The binder covers a sheet surface on the target, an allene oxide cyclase barrel-like domain-containing protein from Actinomycetes. Aromatic and aliphatic side chains lie exposed there, bordered by arginines and glutamates. The binder is a 63-residue miniprotein that approaches with three strands and a helix.

Target sequence: MSQHPSGLIIIGPLTEVTTELKLGDGVLGAPKVGDYGTYQDDLIDADEKKIGEVFGRAEGVYQRPSDGHLFSWYVEDITLPDGTATYEGPLDVTAAQSSVLLRFPIVGTGGRYEGLLGIREARVLNPKLYVDVRFVFFPEV

Starting binder: MKIEIIRNSKGYTFANVYLDDDDDGSSPFSFKIPNVYADPDDEDYLRDVVLDKFEKFYRRLRQ

The predicted pose of the binder on its target:
Amino acid sequence: MSQHPSGLIIIGPLTEVTTELKLGDGVLGAPKVGDYGTYQDDLIDADEKKIGEVFGRAEGVYQRPSDGHLFSWYVEDITLPDGTATYEGPLDVTAAQSSVLLRFPIVGTGGRYEGLLGIREARVLNPKLYVDVRFVFFPEV
Amino acid sequence: MKIEIIRNSKGYTFANVYLDDDDDGSSPFSFKIPNVYADPDDEDYLRDVVLDKFEKFYRRLRQ
């Protein structure tokens, strides 16, 4: 059917585990504007097999006056079995601490996903453990 | 739908888009606004850029 591209490309659900974390002057669990950190996460499938990784960095950039929510700017390089993707943009870190489902626009940067737009999903259970992790890529139109 | 546009002193500009039926535990859609569009005196233009980006992702995700 040529009118409707069928099927999203979906990787997940996965568990994402931080295996390396470097903080500058910041304190884990008490982020503030200006705090900077880098991290490396493993992407683990339902059979507990590592299938990919995320290398990222984050900086606190805005604390919203109305409710105190902290927003950080993230840059992530994502490696998956069949290719790579990237994200750059904001995240409401305060909302993330309540284990809400997070969604980020991503762009495929290599392999099967090169040039595709997509969405990265995750839910934070604690600062180093994420669940319901999915990477969704939209096929070319 | 509610759109919040945020600009901080470090030059980051981004948008939060909250959906009316957002009770499924998701956060807002949050994304970068490129600096080429980030003229502080043209809020209507920024809103249009945000809507275009949101429709690109939201419509395709639901298909």

At the start, the binder's first two strands cover target residues V61, Y62, F71, W73 and P90. Its third strand runs beside target L101 to R103, and its helix rests on target P105, L117, I119 and F138. All structures and binding effects described here are computed, and none is measured.

Each variant is made from the running best and compared with it. Substituted residues always belong to the binder, and the residues they touch belong to the target.

## Variant 1

In N8->Q/F29->L/F31->I/L61->Q, N8 starts out hydrogen-bonded to the V61 backbone, F29 lies against R103, F31 grazes P90 and P105, and L61 rests on F138. The set is predicted to diminish binding sharply, and no reliable pose emerges. A polar glutamine may suit the greasy F138 surface poorly, though any of the four could be responsible.

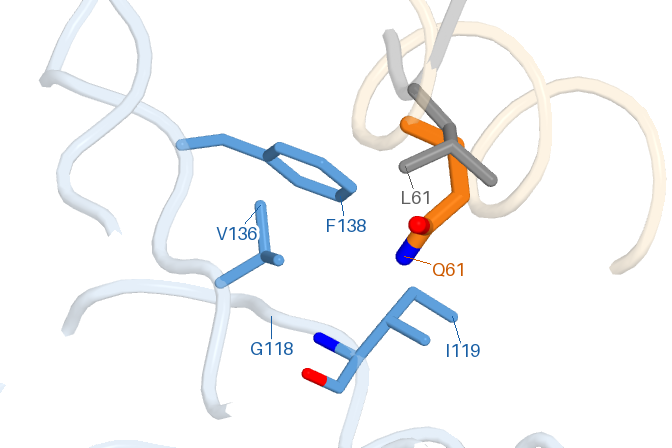
L61->Q is overlaid on the earlier pose near I119, V136 and F138, with the old side chain gray, the new one orange and target residues blue. In every panel, a dashed line is a polar contact in that particular model; the description keeps to bonds found in a majority of the models.

## Variant 2

T13->V alters a second-strand residue that only brushes W73. The variant scores about level with the starting design, which is retained. Valine makes the same glancing contact, while binder S27 loses a hydrogen bond to the L101 backbone. The threonine hydroxyl seems to matter little.

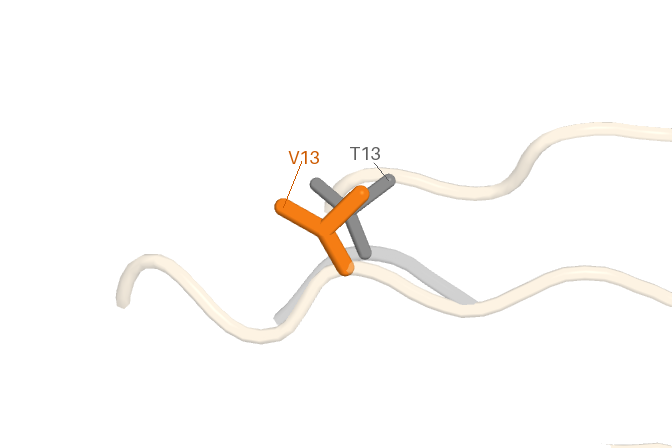
T13->V is shown with no target residue close enough to draw.

## Variant 3

F14->H/G25->P/S30->A/K32->Y changes F14, nestled among Y62, F71, W73 and P90, and G25, which pairs with the L101 backbone. S30 skims P90 and P105, and K32 lies on W73 while forming a salt bridge with E88. The calculation disfavors the set and cannot place it confidently. Histidine is more polar than phenylalanine, proline lacks a backbone NH and tyrosine lacks lysine's charge, so several causes are plausible.

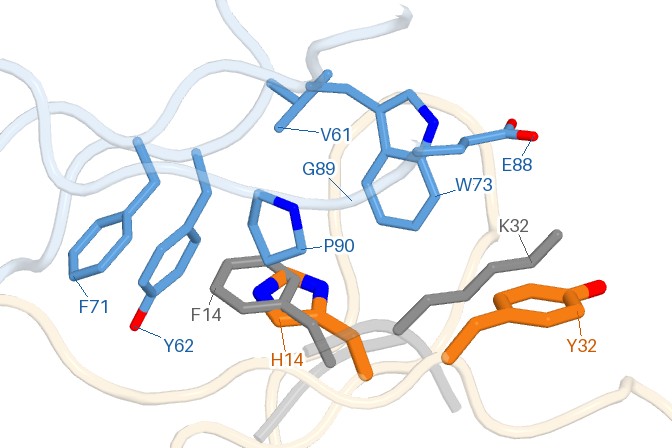
F14->H and K32->Y are shown with Y62, F71, W73, E88 and P90.

## Variant 4

In S9->D/S27->V/F29->W/K56->Y, neither S9 nor K56 has a lasting contact. S27 hydrogen-bonds to the L101 backbone and touches L102, and F29 lies on R103. The set is predicted to boost binding and becomes the running best.

V27 gives up the hydrogen bonds but nestles against A95, V100 and L102. W29 stays on R103, Y56 reaches L117 and F138, and D9 remains free. Added nonpolar contact probably outweighs the losses, which include binder K10's salt bridge to E59 and binder F57's contact with L117. No single substitution can take the credit.

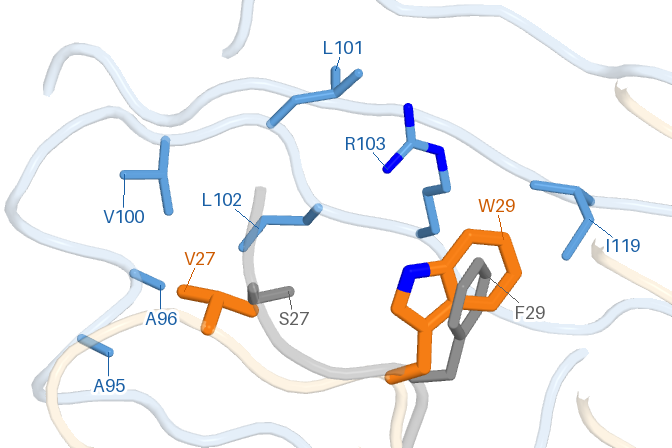
S27->V and F29->W are shown with A95, V100, L102 and R103.

## Variant 5

R60->N shortens a helix residue that lies on F138 and hydrogen-bonds to the P139 backbone. It is predicted to weaken binding. Asparagine still touches F138 but loses the hydrogen bond, probably for lack of reach.

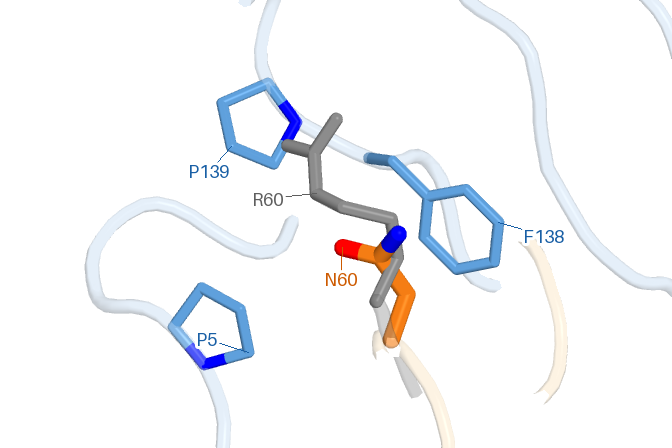
R60->N is shown with F138 and P139.

## Variant 6

Q63->I replaces the binder's last residue, which grazes target S6. This variant scores below the running best. I63 meets R103 and binder P28 meets F71, but binder E4 loses its salt bridge with R64. The new packing apparently fails to compensate.

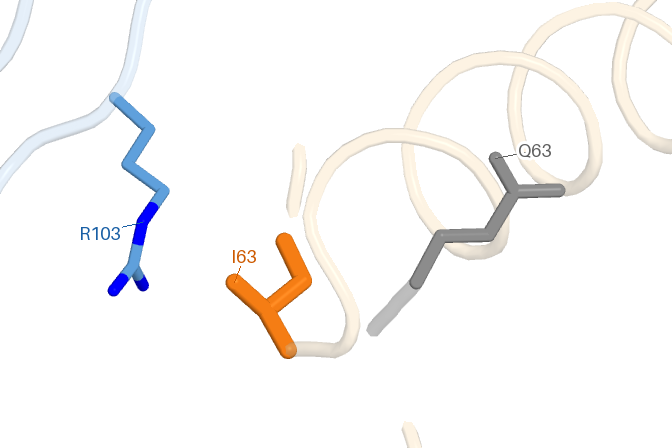
Q63->I is shown near R103, with the old binder overlaid on the new pose.

## Variant 7

E4->R/V27->A/F57->Y/R60->F alters E4's pairing with R64 and V27's seat on A95, V100 and L102. It also changes F57, on P105, I119 and F138, and R60, on F138 and P139. The set is predicted to be severely damaging. The binder adopts a different pose, with Y57 on W73 and P90 and the other three making no lasting contact. Charge repulsion from R64 and lost packing may both contribute.

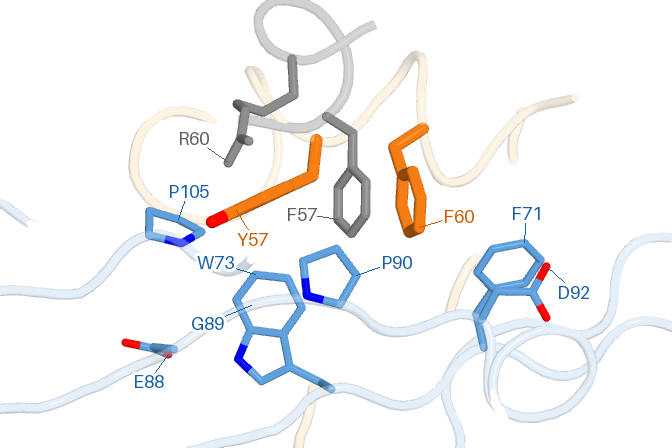
F57->Y and R60->F are shown with W73, P90 and P105, the old binder overlaid on the new pose.

## Variant 8

Q63->Y puts a ring at the terminus, where glutamine brushes target S6. It is disfavored by the calculation. Tyrosine only skims target H4 and S6. Binder K10 regains E59 and binder W29 reaches I119, but binder E4 again loses its salt bridge with R64. That shared loss may explain both results at position 63.

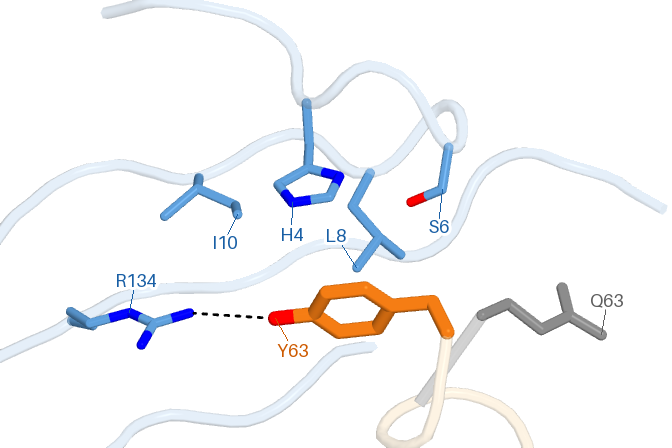
Q63->Y is shown with target H4, S6 and L8.

## Variant 9

In Y12->G/Y18->Q/V27->M/S30->R, Y12 hydrogen-bonds to E59 and covers V61 and W73, and Y18 hydrogen-bonds to R64. V27 sits on A95, V100 and L102, and S30 on P90. The variant scores far below the running best and has no dependable pose. Glycine removes all of Y12's side-chain contacts, and arginine may crowd position 30, but the effects cannot be separated.

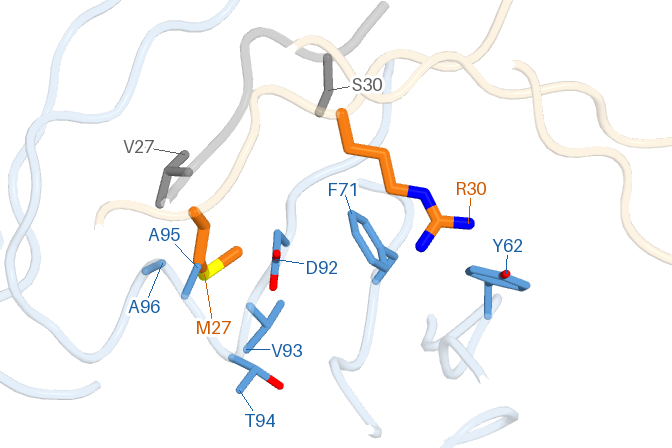
V27->M and S30->R are overlaid on the earlier pose near F71, D92 and A95.

## Variant 10

Y18->F removes only the hydroxyl from a tyrosine that hydrogen-bonds to R64. It is predicted to diminish binding. Phenylalanine scarcely reaches R64, and a new contact between binder W29 and I119 does not make up the difference. The hydroxyl appears to be useful here.

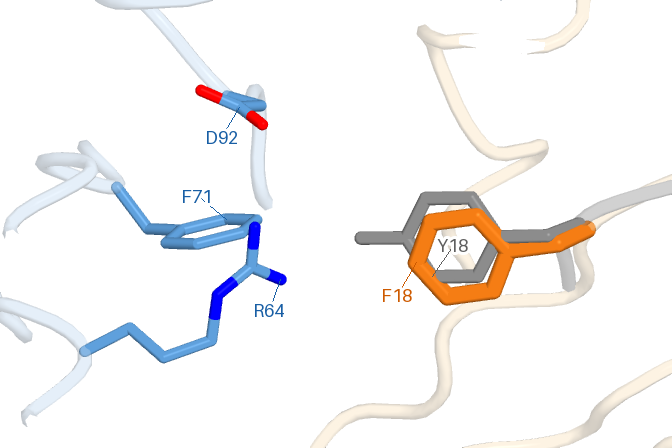
Y18->F is shown with R64, F71 and D92.

## Variant 11

I6->F/N16->E/Y56->F/F57->L changes I6 on Y62, N16 on F71, Y56 on L117 and F138, and F57 on P105, I119 and F138. The calculation strongly disfavors it, and its placement is uncertain. A glutamate beside F71 and the nearby acidic target residue D92 could be costly, although nothing isolates that effect.

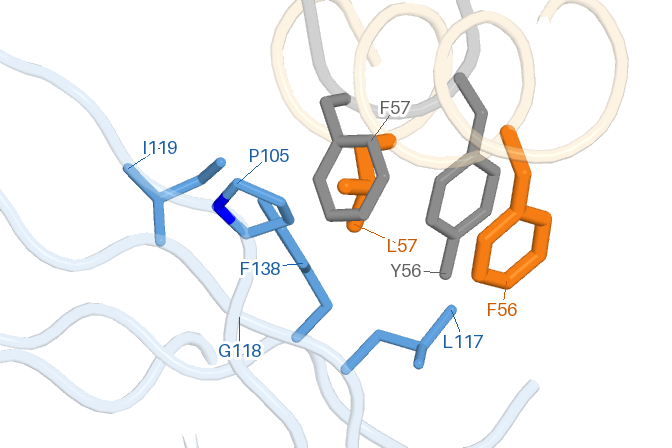
F57->L and Y56->F are shown with P105, L117, I119 and F138.

## Variant 12

F14->L/Y18->F/G25->D/V27->W involves F14 among Y62, F71, W73 and P90, Y18 bonded to R64, and V27 on A95, V100 and L102. G25 now has no lasting contact. The set is predicted to weaken binding greatly, leaving no trustworthy pose. Y18->F is already unfavorable alone, and a smaller residue at 14 or a much bulkier one at 27 may add to the cost.

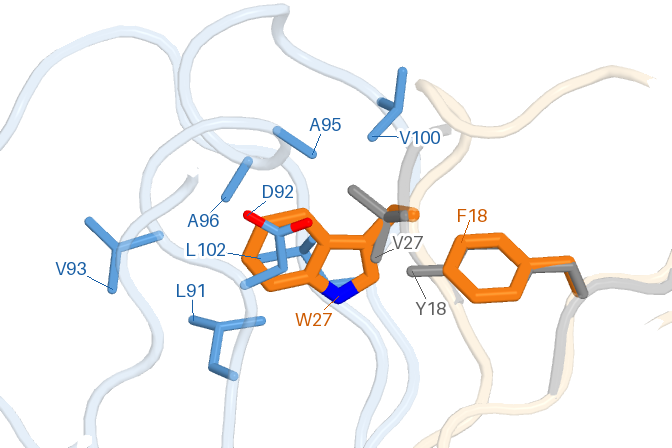
V27->W and Y18->F are overlaid on the earlier pose near D92, A95, V100 and L102.

## Variant 13

In E4->K/I6->V/V27->T/L61->F, E4 pairs with R64, I6 touches Y62, V27 sits on A95, V100 and L102, and L61 now rests on V136. The variant scores far below the running best, without a settled pose. As in variant 7, a positive charge replaces R64's acidic partner, which is one possible cause among several.

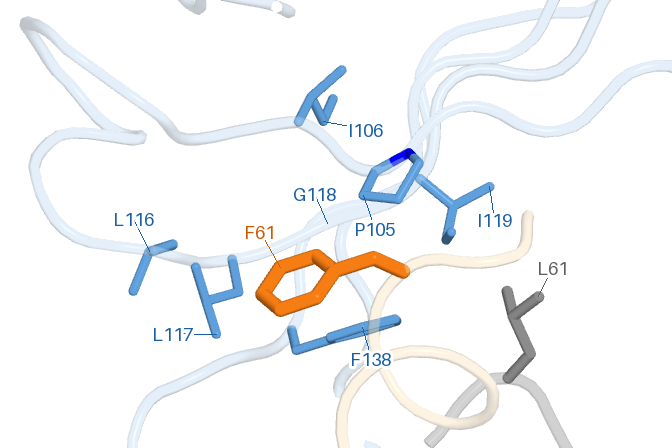
L61->F is overlaid on the earlier pose near P105, L117, I119 and F138.

## Variant 14

P28->I replaces a third-strand proline that only grazes D92. It is predicted to strengthen binding greatly and becomes the running best.

I28 lies against V100 and L102 and forms backbone hydrogen bonds with L101 and R103. Proline has no backbone NH to donate, so isoleucine likely improves strand pairing while also covering a nonpolar patch. Elsewhere, binder E4, I6 and D24 gain packing against R64, F71 and L101, respectively. Binder Y12 loses its hydrogen bond to E59, and binder F14 and N16 ease away from Y62 and F71.

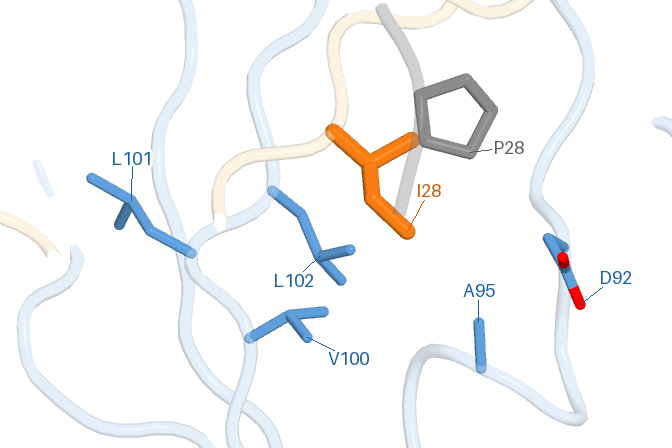
P28->I is shown with D92, V100, L101 and L102.

## Variant 15

E4->L/Y12->E/I28->V/Y56->K changes E4 on R64, Y12 on V61 and W73, I28 along V100 to R103, and Y56 on L117 and F138. The set is predicted to be highly damaging, and no clear pose is found. Valine can still pair as a strand, so the lost salt bridge and the charges placed on nonpolar surfaces seem likelier causes.

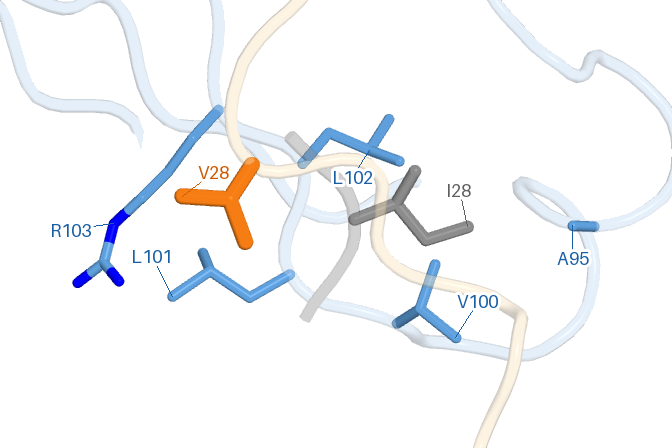
I28->V is overlaid on the earlier pose near V100, L101, L102 and R103.

## Variant 16

F57->L trims the helix residue that rests on P105, I119 and F138. It is predicted to diminish binding sharply, and the binder cannot be placed reliably. With this set of other contacts, the design seems to depend on the larger ring, though no new pose shows why.

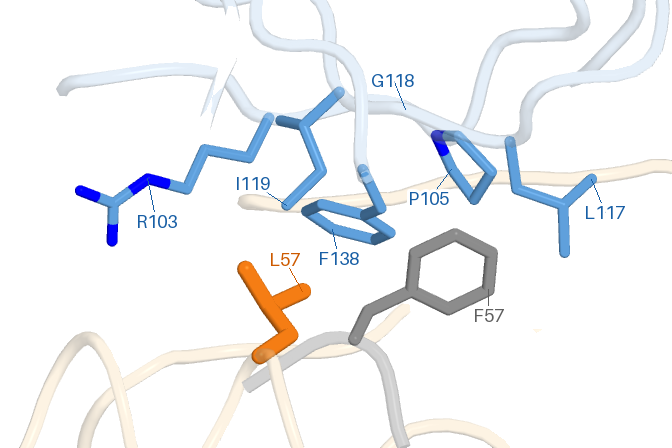
F57->L is overlaid on the earlier pose near P105, I119 and F138.

## Variant 17

In I6->K/F14->V/F57->W/Q63->Y, I6 touches Y62 and F71, and F14 covers F71, W73 and P90. F57 sits on P105, I119 and F138, and Q63 brushes target S6. The calculation strongly disfavors the set and leaves its pose unresolved. Lysine and valine probably cover the aromatic patch poorly, and Q63->Y was unfavorable alone.

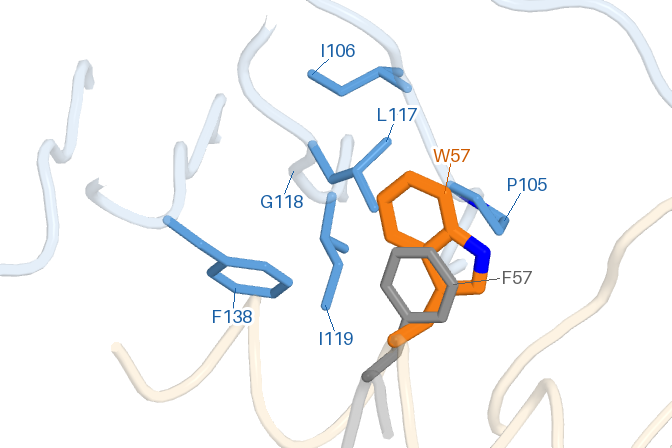
F57->W is overlaid on the earlier pose near P105, L117, I119 and F138.

## Variant 18

N16->S/Y56->E/F57->W/Q63->D changes N16 and Q63, which skim F71 and target S6, along with Y56 on L117 and F138 and F57 on P105, I119 and F138. It scores far below the running best, with no credible pose. Glutamate may be ill suited to this nonpolar surface, and tryptophan may be too large.

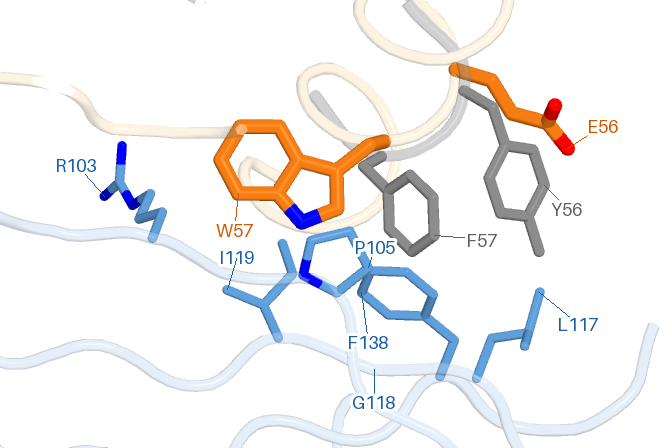
F57->W and Y56->E are overlaid on the earlier pose near P105, L117, I119 and F138.

## Variant 19

In I6->Y/N16->I/P40->S/F57->L, I6 touches Y62 and F71, N16 skims F71, P40 has no lasting contact, and F57 sits on P105, I119 and F138. The set is predicted to be advantageous and becomes the running best.

Y6 lies against Y62, R64 and F71 and hydrogen-bonds to R64, while I16 covers F71 and P90. S40 stays free, and L57 keeps phenylalanine's partners. Binder F14 regains Y62, binder I28 reaches A95, and binder S30 hydrogen-bonds to the P90 backbone. Binder E4 lets go of R64, and binder Y56 of L117.

F57->L alone was predicted to be very damaging, so its effect depends on its companions. Better coverage around F71 may make the smaller side chain affordable, though the individual contributions are unknown.

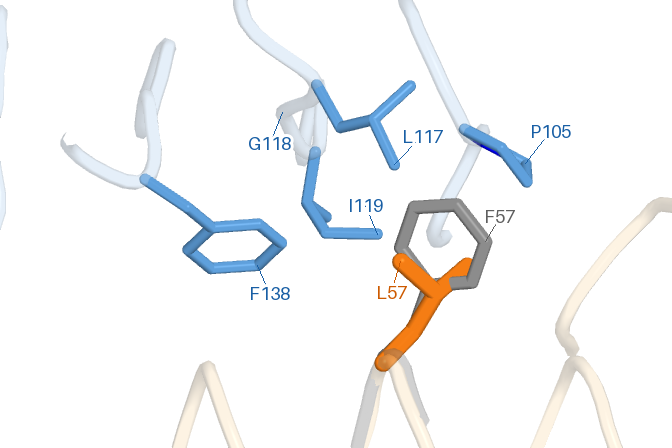
F57->L is shown with P105, L117, I119 and F138.

## The resulting design

Variant 19 is the overall best, carrying the substitutions of variants 4, 14 and 19. It has a confidently modelled interface and is predicted to bind far better than the starting design.

Final binder: MKIEIYRNDKGYTFAIVYLDDDDDGSVIWSFKIPNVYADSDDEDYLRDVVLDKFEYLYRRLRQ

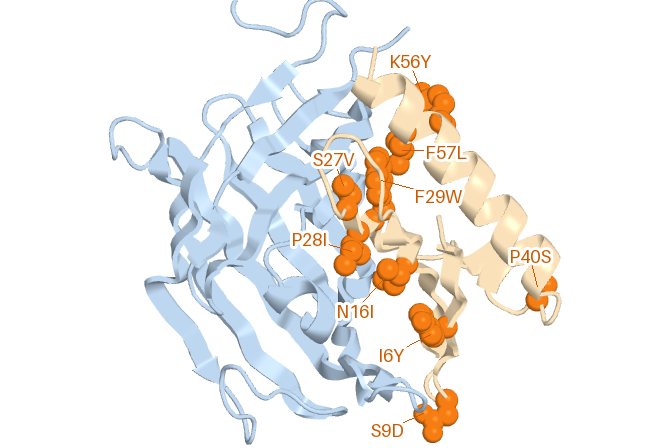
The final complex has the target in pale blue, the binder in pale orange and side chains that differ from the start as orange spheres.

## What this target wants

The predictions favor a binder strand that pairs with the backbone of target L101 and R103. The clearest single gain comes from isoleucine at binder position 28, which offers both a backbone NH and a nonpolar side chain for target A95, V100 and L102. Binder V27 and W29 accompany it, both lying on target R103.

Over target V61, Y62, F71, W73 and P90, the predictions favor broad nonpolar coverage, supplied by binder Y6, Y12, F14 and I16. The rim suits polar partners: tyrosine hydroxyls at binder 6 and 18 for target R64, binder Y12 for target E59, and binder K32 for target E88. Binder E4's salt bridge proves dispensable in the design that carries Y6.

On the helix, the favored arrangement places hydrophobic residues at binder 57 and 61 over target P105, I119, V136 and F138, with binder R60 reaching the target P139 backbone. Leucine serves at 57 only in the final combination.

The predictions argue against proline at binder 28, removing the hydroxyl at 18, shortening R60, and isoleucine or tyrosine at 63. Less certainly, because these were tested only in groups, they discourage shrinking binder Y12 or F14, putting charges on the nonpolar patches, and facing target R64 with a positive side chain.